Substitutions in a minibinder against a Uma2 family endonuclease

The target is a Uma2 family endonuclease from Hyphomicrobiales.

Target sequence: MNTHVAPPPGKLTAEEFLDFIEGRPREERWQLIDGEAFVMMSPATHPHQMISRNLARLLDNALEQHRPELAALHEFGIRSDEHPDFLAVADVAVVVGQVENEVYGSRFFLAAEILSDSNTREAISHKRIVYAASPDCLHVLIVSQKDFAVEVWSRSNDWQGRVFRSPDDLIELSEFGFSCRVADLYRGTPVK

Starting binder sequence: MLSSYFGLSKSQVRKYSPKVLQMIENQPNNPQQEELYGGDPEAFKKDRESVKKIIAEVRKERQ

Computed backbone of the complex, before any changes:
Amino acid sequence: MNTHVAPPPGKLTAEEFLDFIEGRPREERWQLIDGEAFVMMSPATHPHQMISRNLARLLDNALEQHRPELAALHEFGIRSDEHPDFLAVADVAVVVGQVENEVYGSRFFLAAEILSDSNTREAISHKRIVYAASPDCLHVLIVSQKDFAVEVWSRSNDWQGRVFRSPDDLIELSEFGFSCRVADLYRGTPVK
Amino acid sequence: MLSSYFGLSKSQVRKYSPKVLQMIENQPNNPQQEELYGGDPEAFKKDRESVKKIIAEVRKERQ
Repeated sequence: MNTHVAPPPGKLTAEEFLDFIEGRPREERWQLIDGEAFVMMSPATHPHQMISRNLARLLDNALEQHRPELAALHEFGIRSDEHPDFLAVADVAVVVGQVENEVYGSRFFLAAEILSDSNTREAISHKRIVYAASPDCLHVLIVSQKDFAVEVWSRSNDWQGRVFRSPDDLIELSEFGFSCRVADLYRGTPVK
Repeated sequence: MLSSYFGLSKSQVRKYSPKVLQMIENQPNNPQQEELYGGDPEAFKKDRESVKKIIAEVRKERQ
């Protein structure tokens, strides 16, 4: 059974995108970014999974003490009221810890992307901009798998990007009571 | 160089609100922001000039 079906050419609405993926195998994970459909390869690499786990665990530890009504989720589906041609999946998101039975949400306080070879610069830049434009979003993180590099964009400093590259550099997200070293995110991976 | 920087297309910029366009423009031109490009000041300058030009064109189209 051959299912190599490309998405329709050109830009899609959310409705057209959802109709398209309805006919796809469930294990395929698709995103709609700026009206273009992208398939996410599965499974993610082990370093990707480990970084995601480390980040989510460290966030939850801080949230339990400072914002216990919030939780860190993996692979959180994101929709945007201002960008109806955007249905994406953030690797980690901080959200209200009381969830409903839904696939996509528009309310999140942090979104993180752990970079893979399947990301284009245009897609990741658009994700960052759309996430930062979300009313409740306080931080967007872009995390490298290739070396120690964590990009932090925060509402508190007018969305000016900062990059942390030294293992002992301290990343602080004060709204969550969160503090970790760059090296903490990469614990258990071969990344140096 | 990290993948999250000013490499935005005109098609994408046309979809952004004035508030979002201002947010993109508010990135300072200093060494701390060059780190987004691995400390490459020429790449940073080129991308910043390109994005500013695109934003100006989009604003003109909206008038």

All structures and outcomes described here are a structural model's predictions and have not been verified by measurement.

1. The first design combines K15R and Q27A, and is far inferior to the starting binder by the score. Originally, binder K15 forms salt bridges with target D34 and D85, while binder Q27 hydrogen-bonds to the backbone of target W159 and G161. Alanine cannot make those side-chain bonds, but with no reliable binding geometry predicted, the cause remains uncertain.

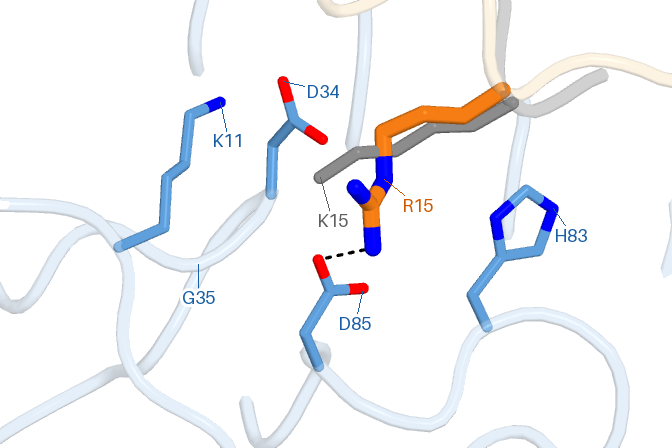
K15R near target K11, D34, H83 and D85, with the old side chain gray, the new one orange and target residues blue. These views use one predicted model apiece and draw its polar contacts as dashes; the description keeps to bonds found in a majority of the models.

2. With G7V and K15S in the starting binder, the modelled interface improves. Valine rests against target R121 and E122, where glycine offered almost no contact. Serine gives up the lysine's salt bridges but removes a positive charge beside target K11, and its backbone hydrogen-bonds to target H83. Either change could explain the gain, and both are carried forward.

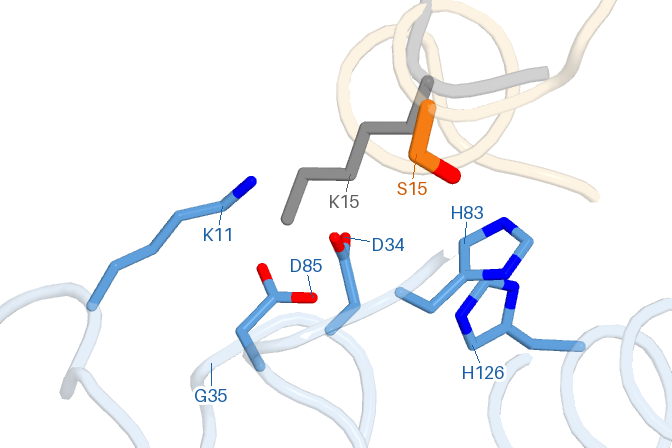
K15S near target K11, D34, H83 and D85.

3. Y16N and Q32D have a strongly negative predicted effect relative to the best design so far, leaving no dependable placement on the target. Binder Y16 lies against target H83, H126 and I129 and hydrogen-bonds to H126, whereas binder Q32 is peripheral. Losing the aromatic ring is a plausible cause.

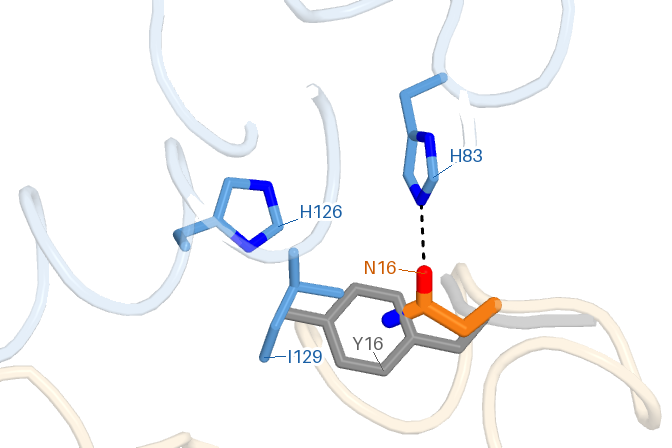
Y16N beside target H83, H126 and I129.

4. Pairing F6Y with Y16R makes the modelled interaction much weaker, again without a trustworthy arrangement. Binder F6 has no persistent contact at this stage, so suspicion falls on the arginine, whose flexible, charged side chain is a poor stand-in for a ring against target H126 and I129.

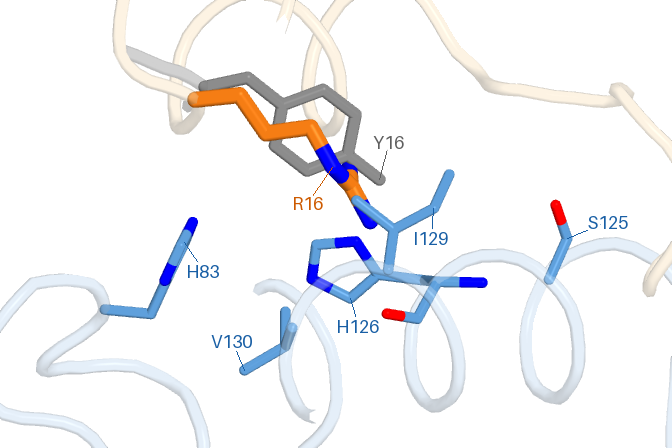
Y16R, laid onto the earlier design's pose, near target H83, H126 and I129.

5. The design carrying S3K and L36F is inferior by the score. Lysine loses the serine's hydrogen bonds to target R128 and E151. Phenylalanine leaves the leucine's contacts with target W153 and G161 and reaches L115 and I142 as the binder shifts. The added hydrophobic contact apparently does not compensate for the rearrangement.

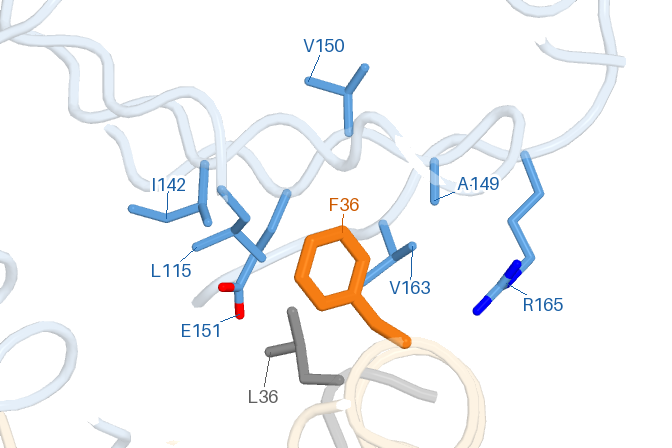
L36F near target L115, I142, E151 and V163, with the old binder laid onto the new pose.

6. After S15Y and Q27Y, the modelled interface deteriorates sharply. Binder Y15 meets target K11 and D34, but the backbone bond to H83 disappears. Binder Y27 lies against target W153 and Q160 and bonds to the backbone of G161 instead of W159. The rings may cost more in polar geometry than they add in packing.

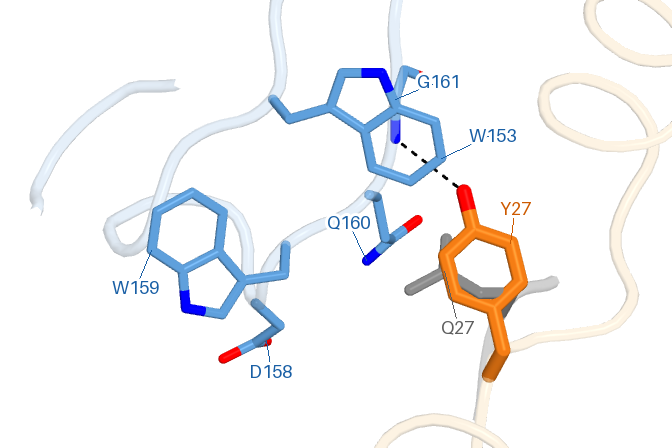
Q27Y beside target W153, W159, Q160 and G161.

7. Y5R and I24V make the modelled interaction much stronger. Arginine gives up the tyrosine's packing on target W153 and bonds through its backbone to R128, despite lying near the like-charged R165. Valine preserves the isoleucine's contact with target I129. Binder F6 and Q27 now meet W153, and Q27 also bonds to R128, so the benefit may be partly indirect. Both substitutions are kept.

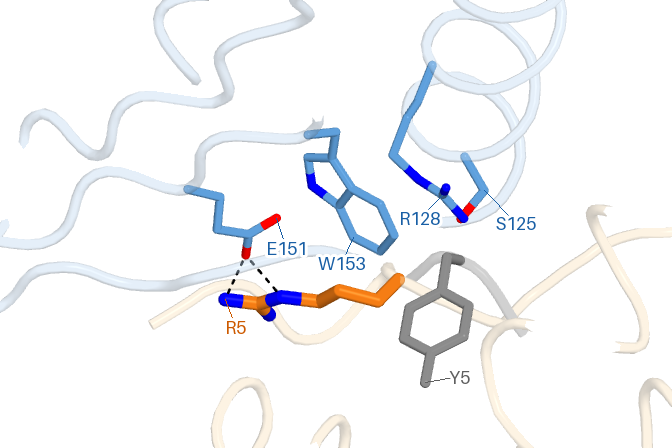
Y5R among target S125, R128, E151 and W153.

8. Against this new best design, the predicted effect of R5I and Y16F is strongly negative. Isoleucine retains the backbone bond to target R128 and contacts W153, which binder F6 leaves. Phenylalanine still covers target H126 and I129 but lacks the hydroxyl that bonded to H126. Either that loss or the rearrangement around W153 could be responsible.

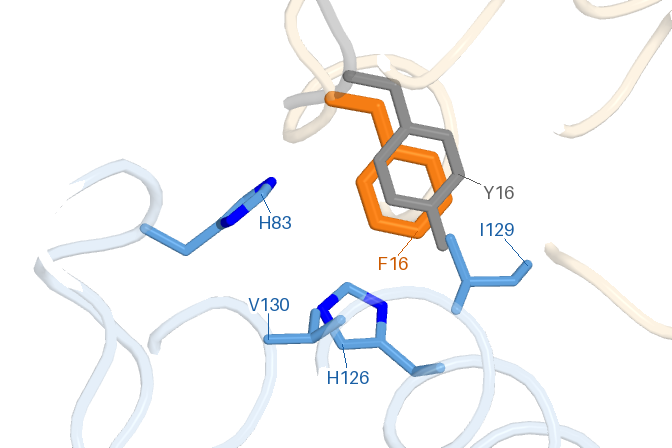
Y16F beside target H83, H126 and I129.

9. N30E with Q33P is far inferior by the score, and no credible complex emerges. Binder N30 had hydrogen-bonded to target Q160, and binder Q33 to the backbone of G161. Proline cannot donate such a bond and may also distort the binder's third helix.

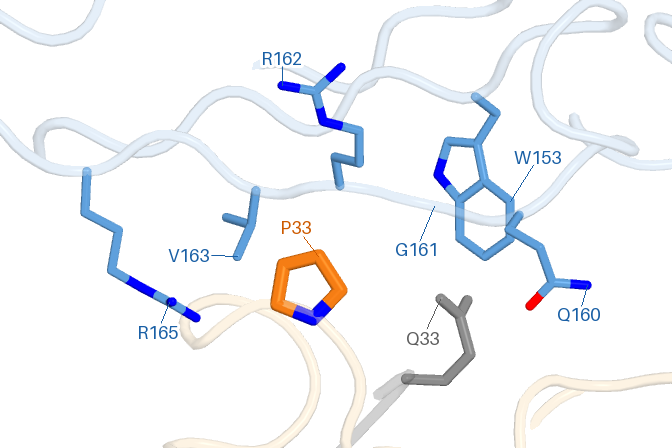
Q33P, laid onto the earlier design's pose, near target Q160 and G161.

10. The modelled interface improves with S4G and Q12M. Serine only grazed the target, whereas glycine makes a backbone hydrogen bond to target S125, perhaps because its flexibility lets the loop approach. Methionine keeps the glutamine's packing on target D34, E122 and H126 and its backbone bond to D34, losing the bond to E122. Both join the best design so far.

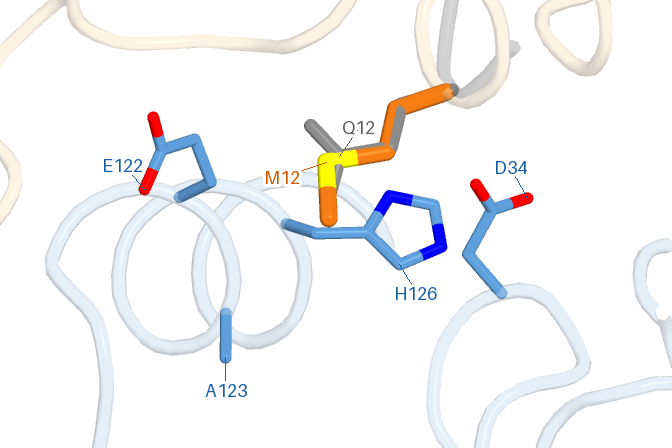
Q12M beside target D34, E122 and H126.

11. S3D and Y37Q produce a much weaker modelled interaction. Aspartate forms a salt bridge with target R121 in place of the serine's hydrogen bonds to R121 and E151, while position 37 stays marginal. The binder shifts, and its G4 and R5 lose their backbone bonds to the target, which probably outweighs the new charge pair.

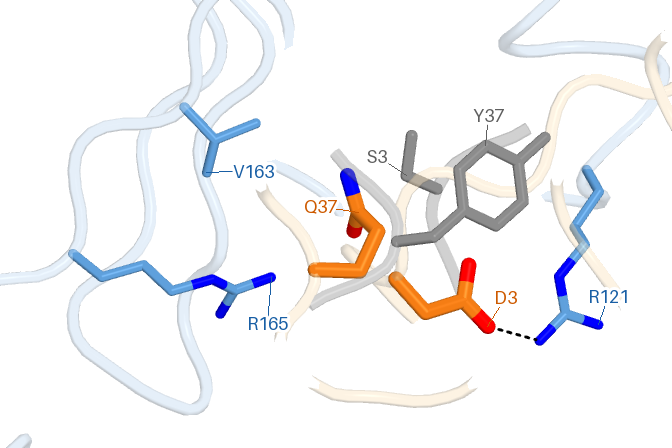
S3D and Y37Q near target R121, V163 and R165, with the old binder laid onto the new pose.

12. For V7I with L36G, the predicted effect is large and negative. Isoleucine reproduces the valine's contacts with target R121, E122 and S125. Glycine keeps a backbone bond to target R165 but gives up the leucine's packing across E151, W153 and G161 to V163, making it the likelier cause.

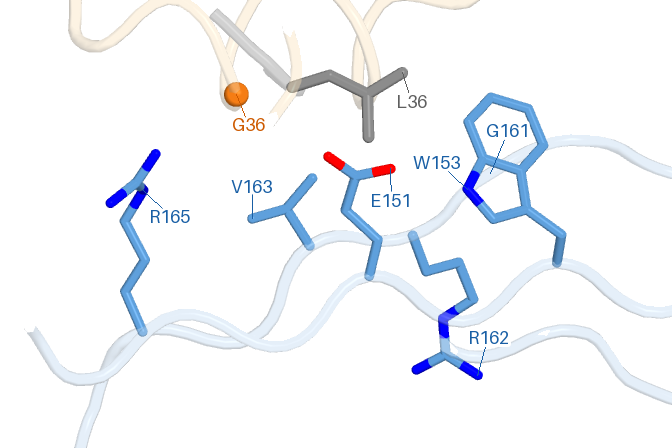
L36G facing target E151, W153, G161, R162 and V163.

13. V7E and S11E cause the modelled interface to deteriorate greatly. Binder E7 pairs with target R121 but loses the valine's contact with E122 and backbone bond to S125. Binder E11 pairs with target K11 but brings negative charge close to D34, whereas serine hydrogen-bonded to both. These mixed-charge patches seem better suited to neutral side chains.

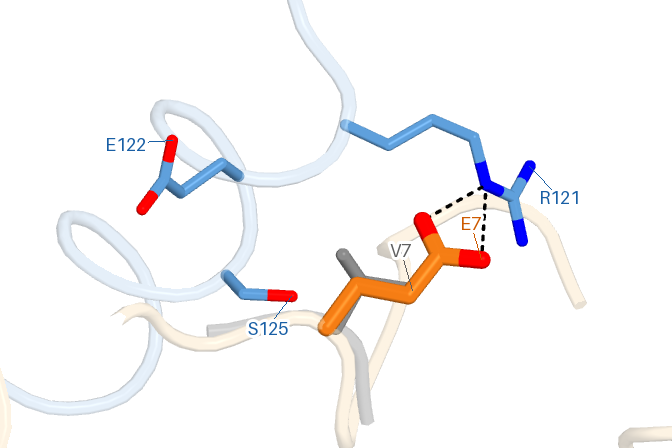
V7E beside target R121, E122 and S125.

14. Combining S11Y and Q33M gives a design that is inferior by the score. Tyrosine rests on target K11 and D34, replacing the serine's bonds with one to the D34 backbone. Methionine adds contact with target W153 but cannot make the glutamine's hydrogen bonds to Q160 and G161. Extra packing appears not to repay the lost polar contacts.

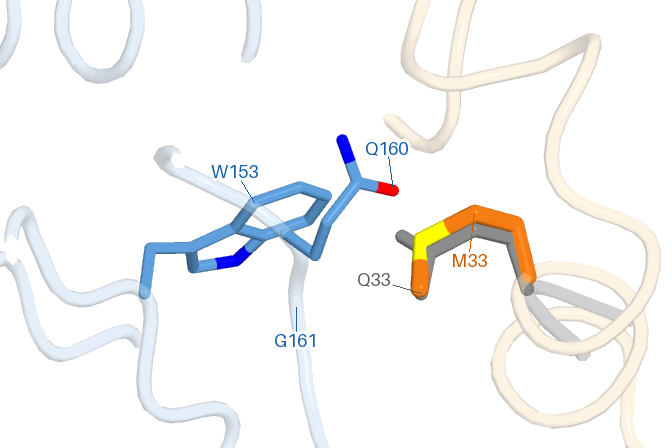
Q33M beside target W153, Q160 and G161.

15. The modelled interaction becomes far weaker with G4M and Y16W. Tryptophan preserves the tyrosine's packing and its bond to target H126. Methionine abandons the glycine's backbone bond to target S125 for the surface around W153 and V163. The binder moves and its R5 loses bonds to target R128 and E151, suggesting that bulk at position 4 displaces the loop.

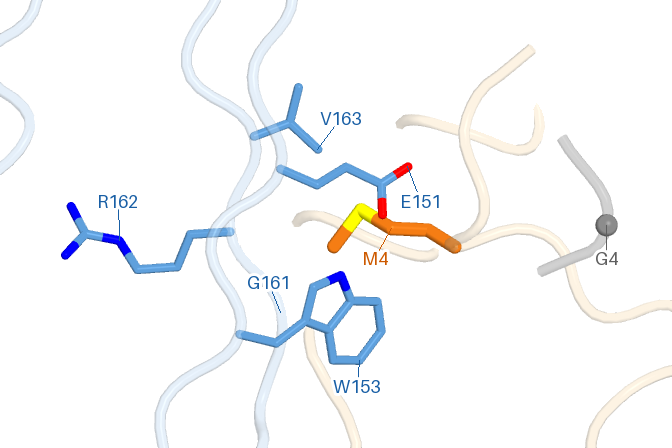
G4M near target E151, W153 and V163, with the old binder laid onto the new pose.

16. F6G together with G38N has a strongly negative predicted effect. Asparagine gains contact with target R165, but glycine removes the ring lying on target W153. Binder S3 and R5 also lose backbone bonds, so the phenylalanine may help hold their loop in place.

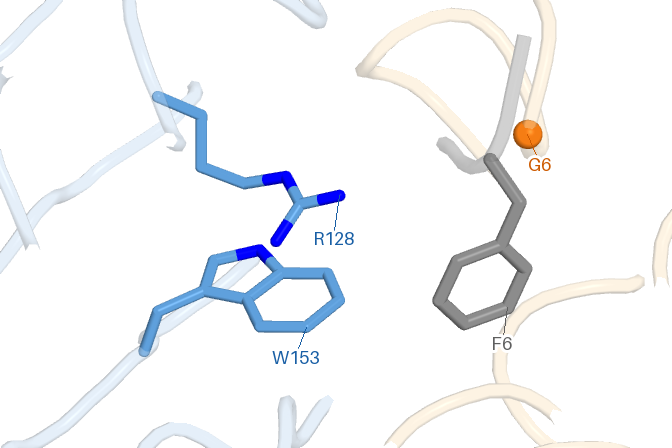
F6G near target R128 and W153.

17. With R5V and F6V, the modelled interface deteriorates severely. Binder R5 had a salt bridge to target E151 and backbone bonds to S125 and R128, whereas V5 makes no lasting contact. Binder V6 no longer reaches target W153. Short, branched side chains seem unable to anchor this stretch.

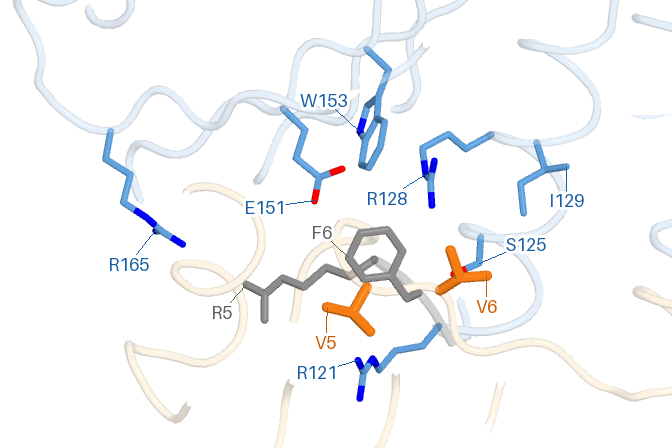
R5V and F6V near target S125, R128, E151 and W153.

18. Q27M and E35D yield a design far inferior by the score. Methionine lies against target I129, W153 and W159 but forfeits the glutamine's hydrogen bonds to R128 and W159. Aspartate adds a backbone bond to target R165, which the glutamate only brushed. The lost glutamine bonds are a likely cause, although the binder's N-terminal loop also loses contacts.

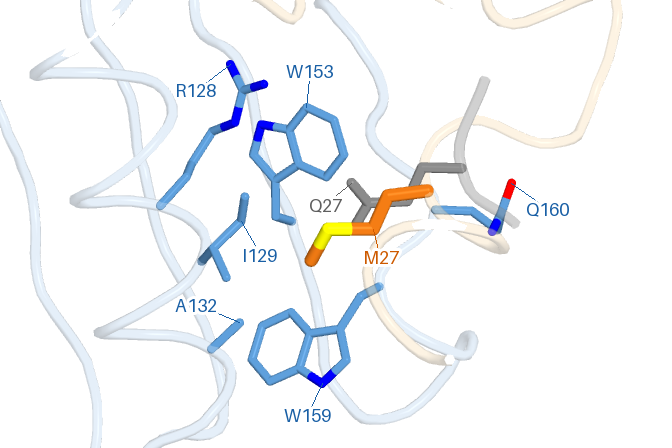
Q27M among target R128, I129, W153 and W159.

The best design overall is design 10, which carries S4G, Y5R, G7V, Q12M, K15S and I24V and is far superior to the start by the score.

Final binder sequence: MLSGRFVLSKSMVRSYSPKVLQMVENQPNNPQQEELYGGDPEAFKKDRESVKKIIAEVRKERQ

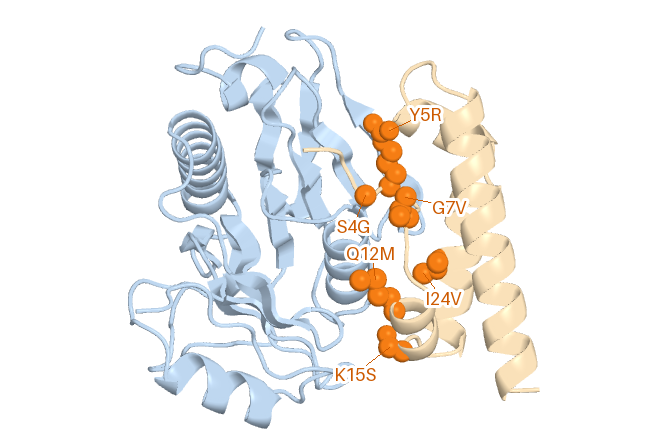
The final complex, with the target pale blue, the binder pale orange and side chains that differ from the start as orange spheres.

Because the substitutions came in pairs, preferences at single positions are inferences. The predictions favor an N-terminal binder loop whose backbone bonds to target R121, S125 and R128. It is best served by serine at position 3, glycine at 4, arginine at 5 to pair with target E151, phenylalanine at 6 against W153, and valine at 7.

Further along the binder, they favor small polar residues at 11 and 15, near target K11, D34 and H83, with methionine at 12 and tyrosine at 16 against H126. Hydrophobic M23 and V24 cover target I129. Binder Q27, N30 and Q33 supply amide hydrogen bonds to target W159 through G161, and leucine at 36 fits the surface around W153 and V163.

The predictions argue against charges at binder positions 3, 7 and 11, bulk at 4 and 15, glycine at 6 and 36, and replacing Y16. They also disfavor trading the hydrogen bonds of Q27 and Q33 for additional packing.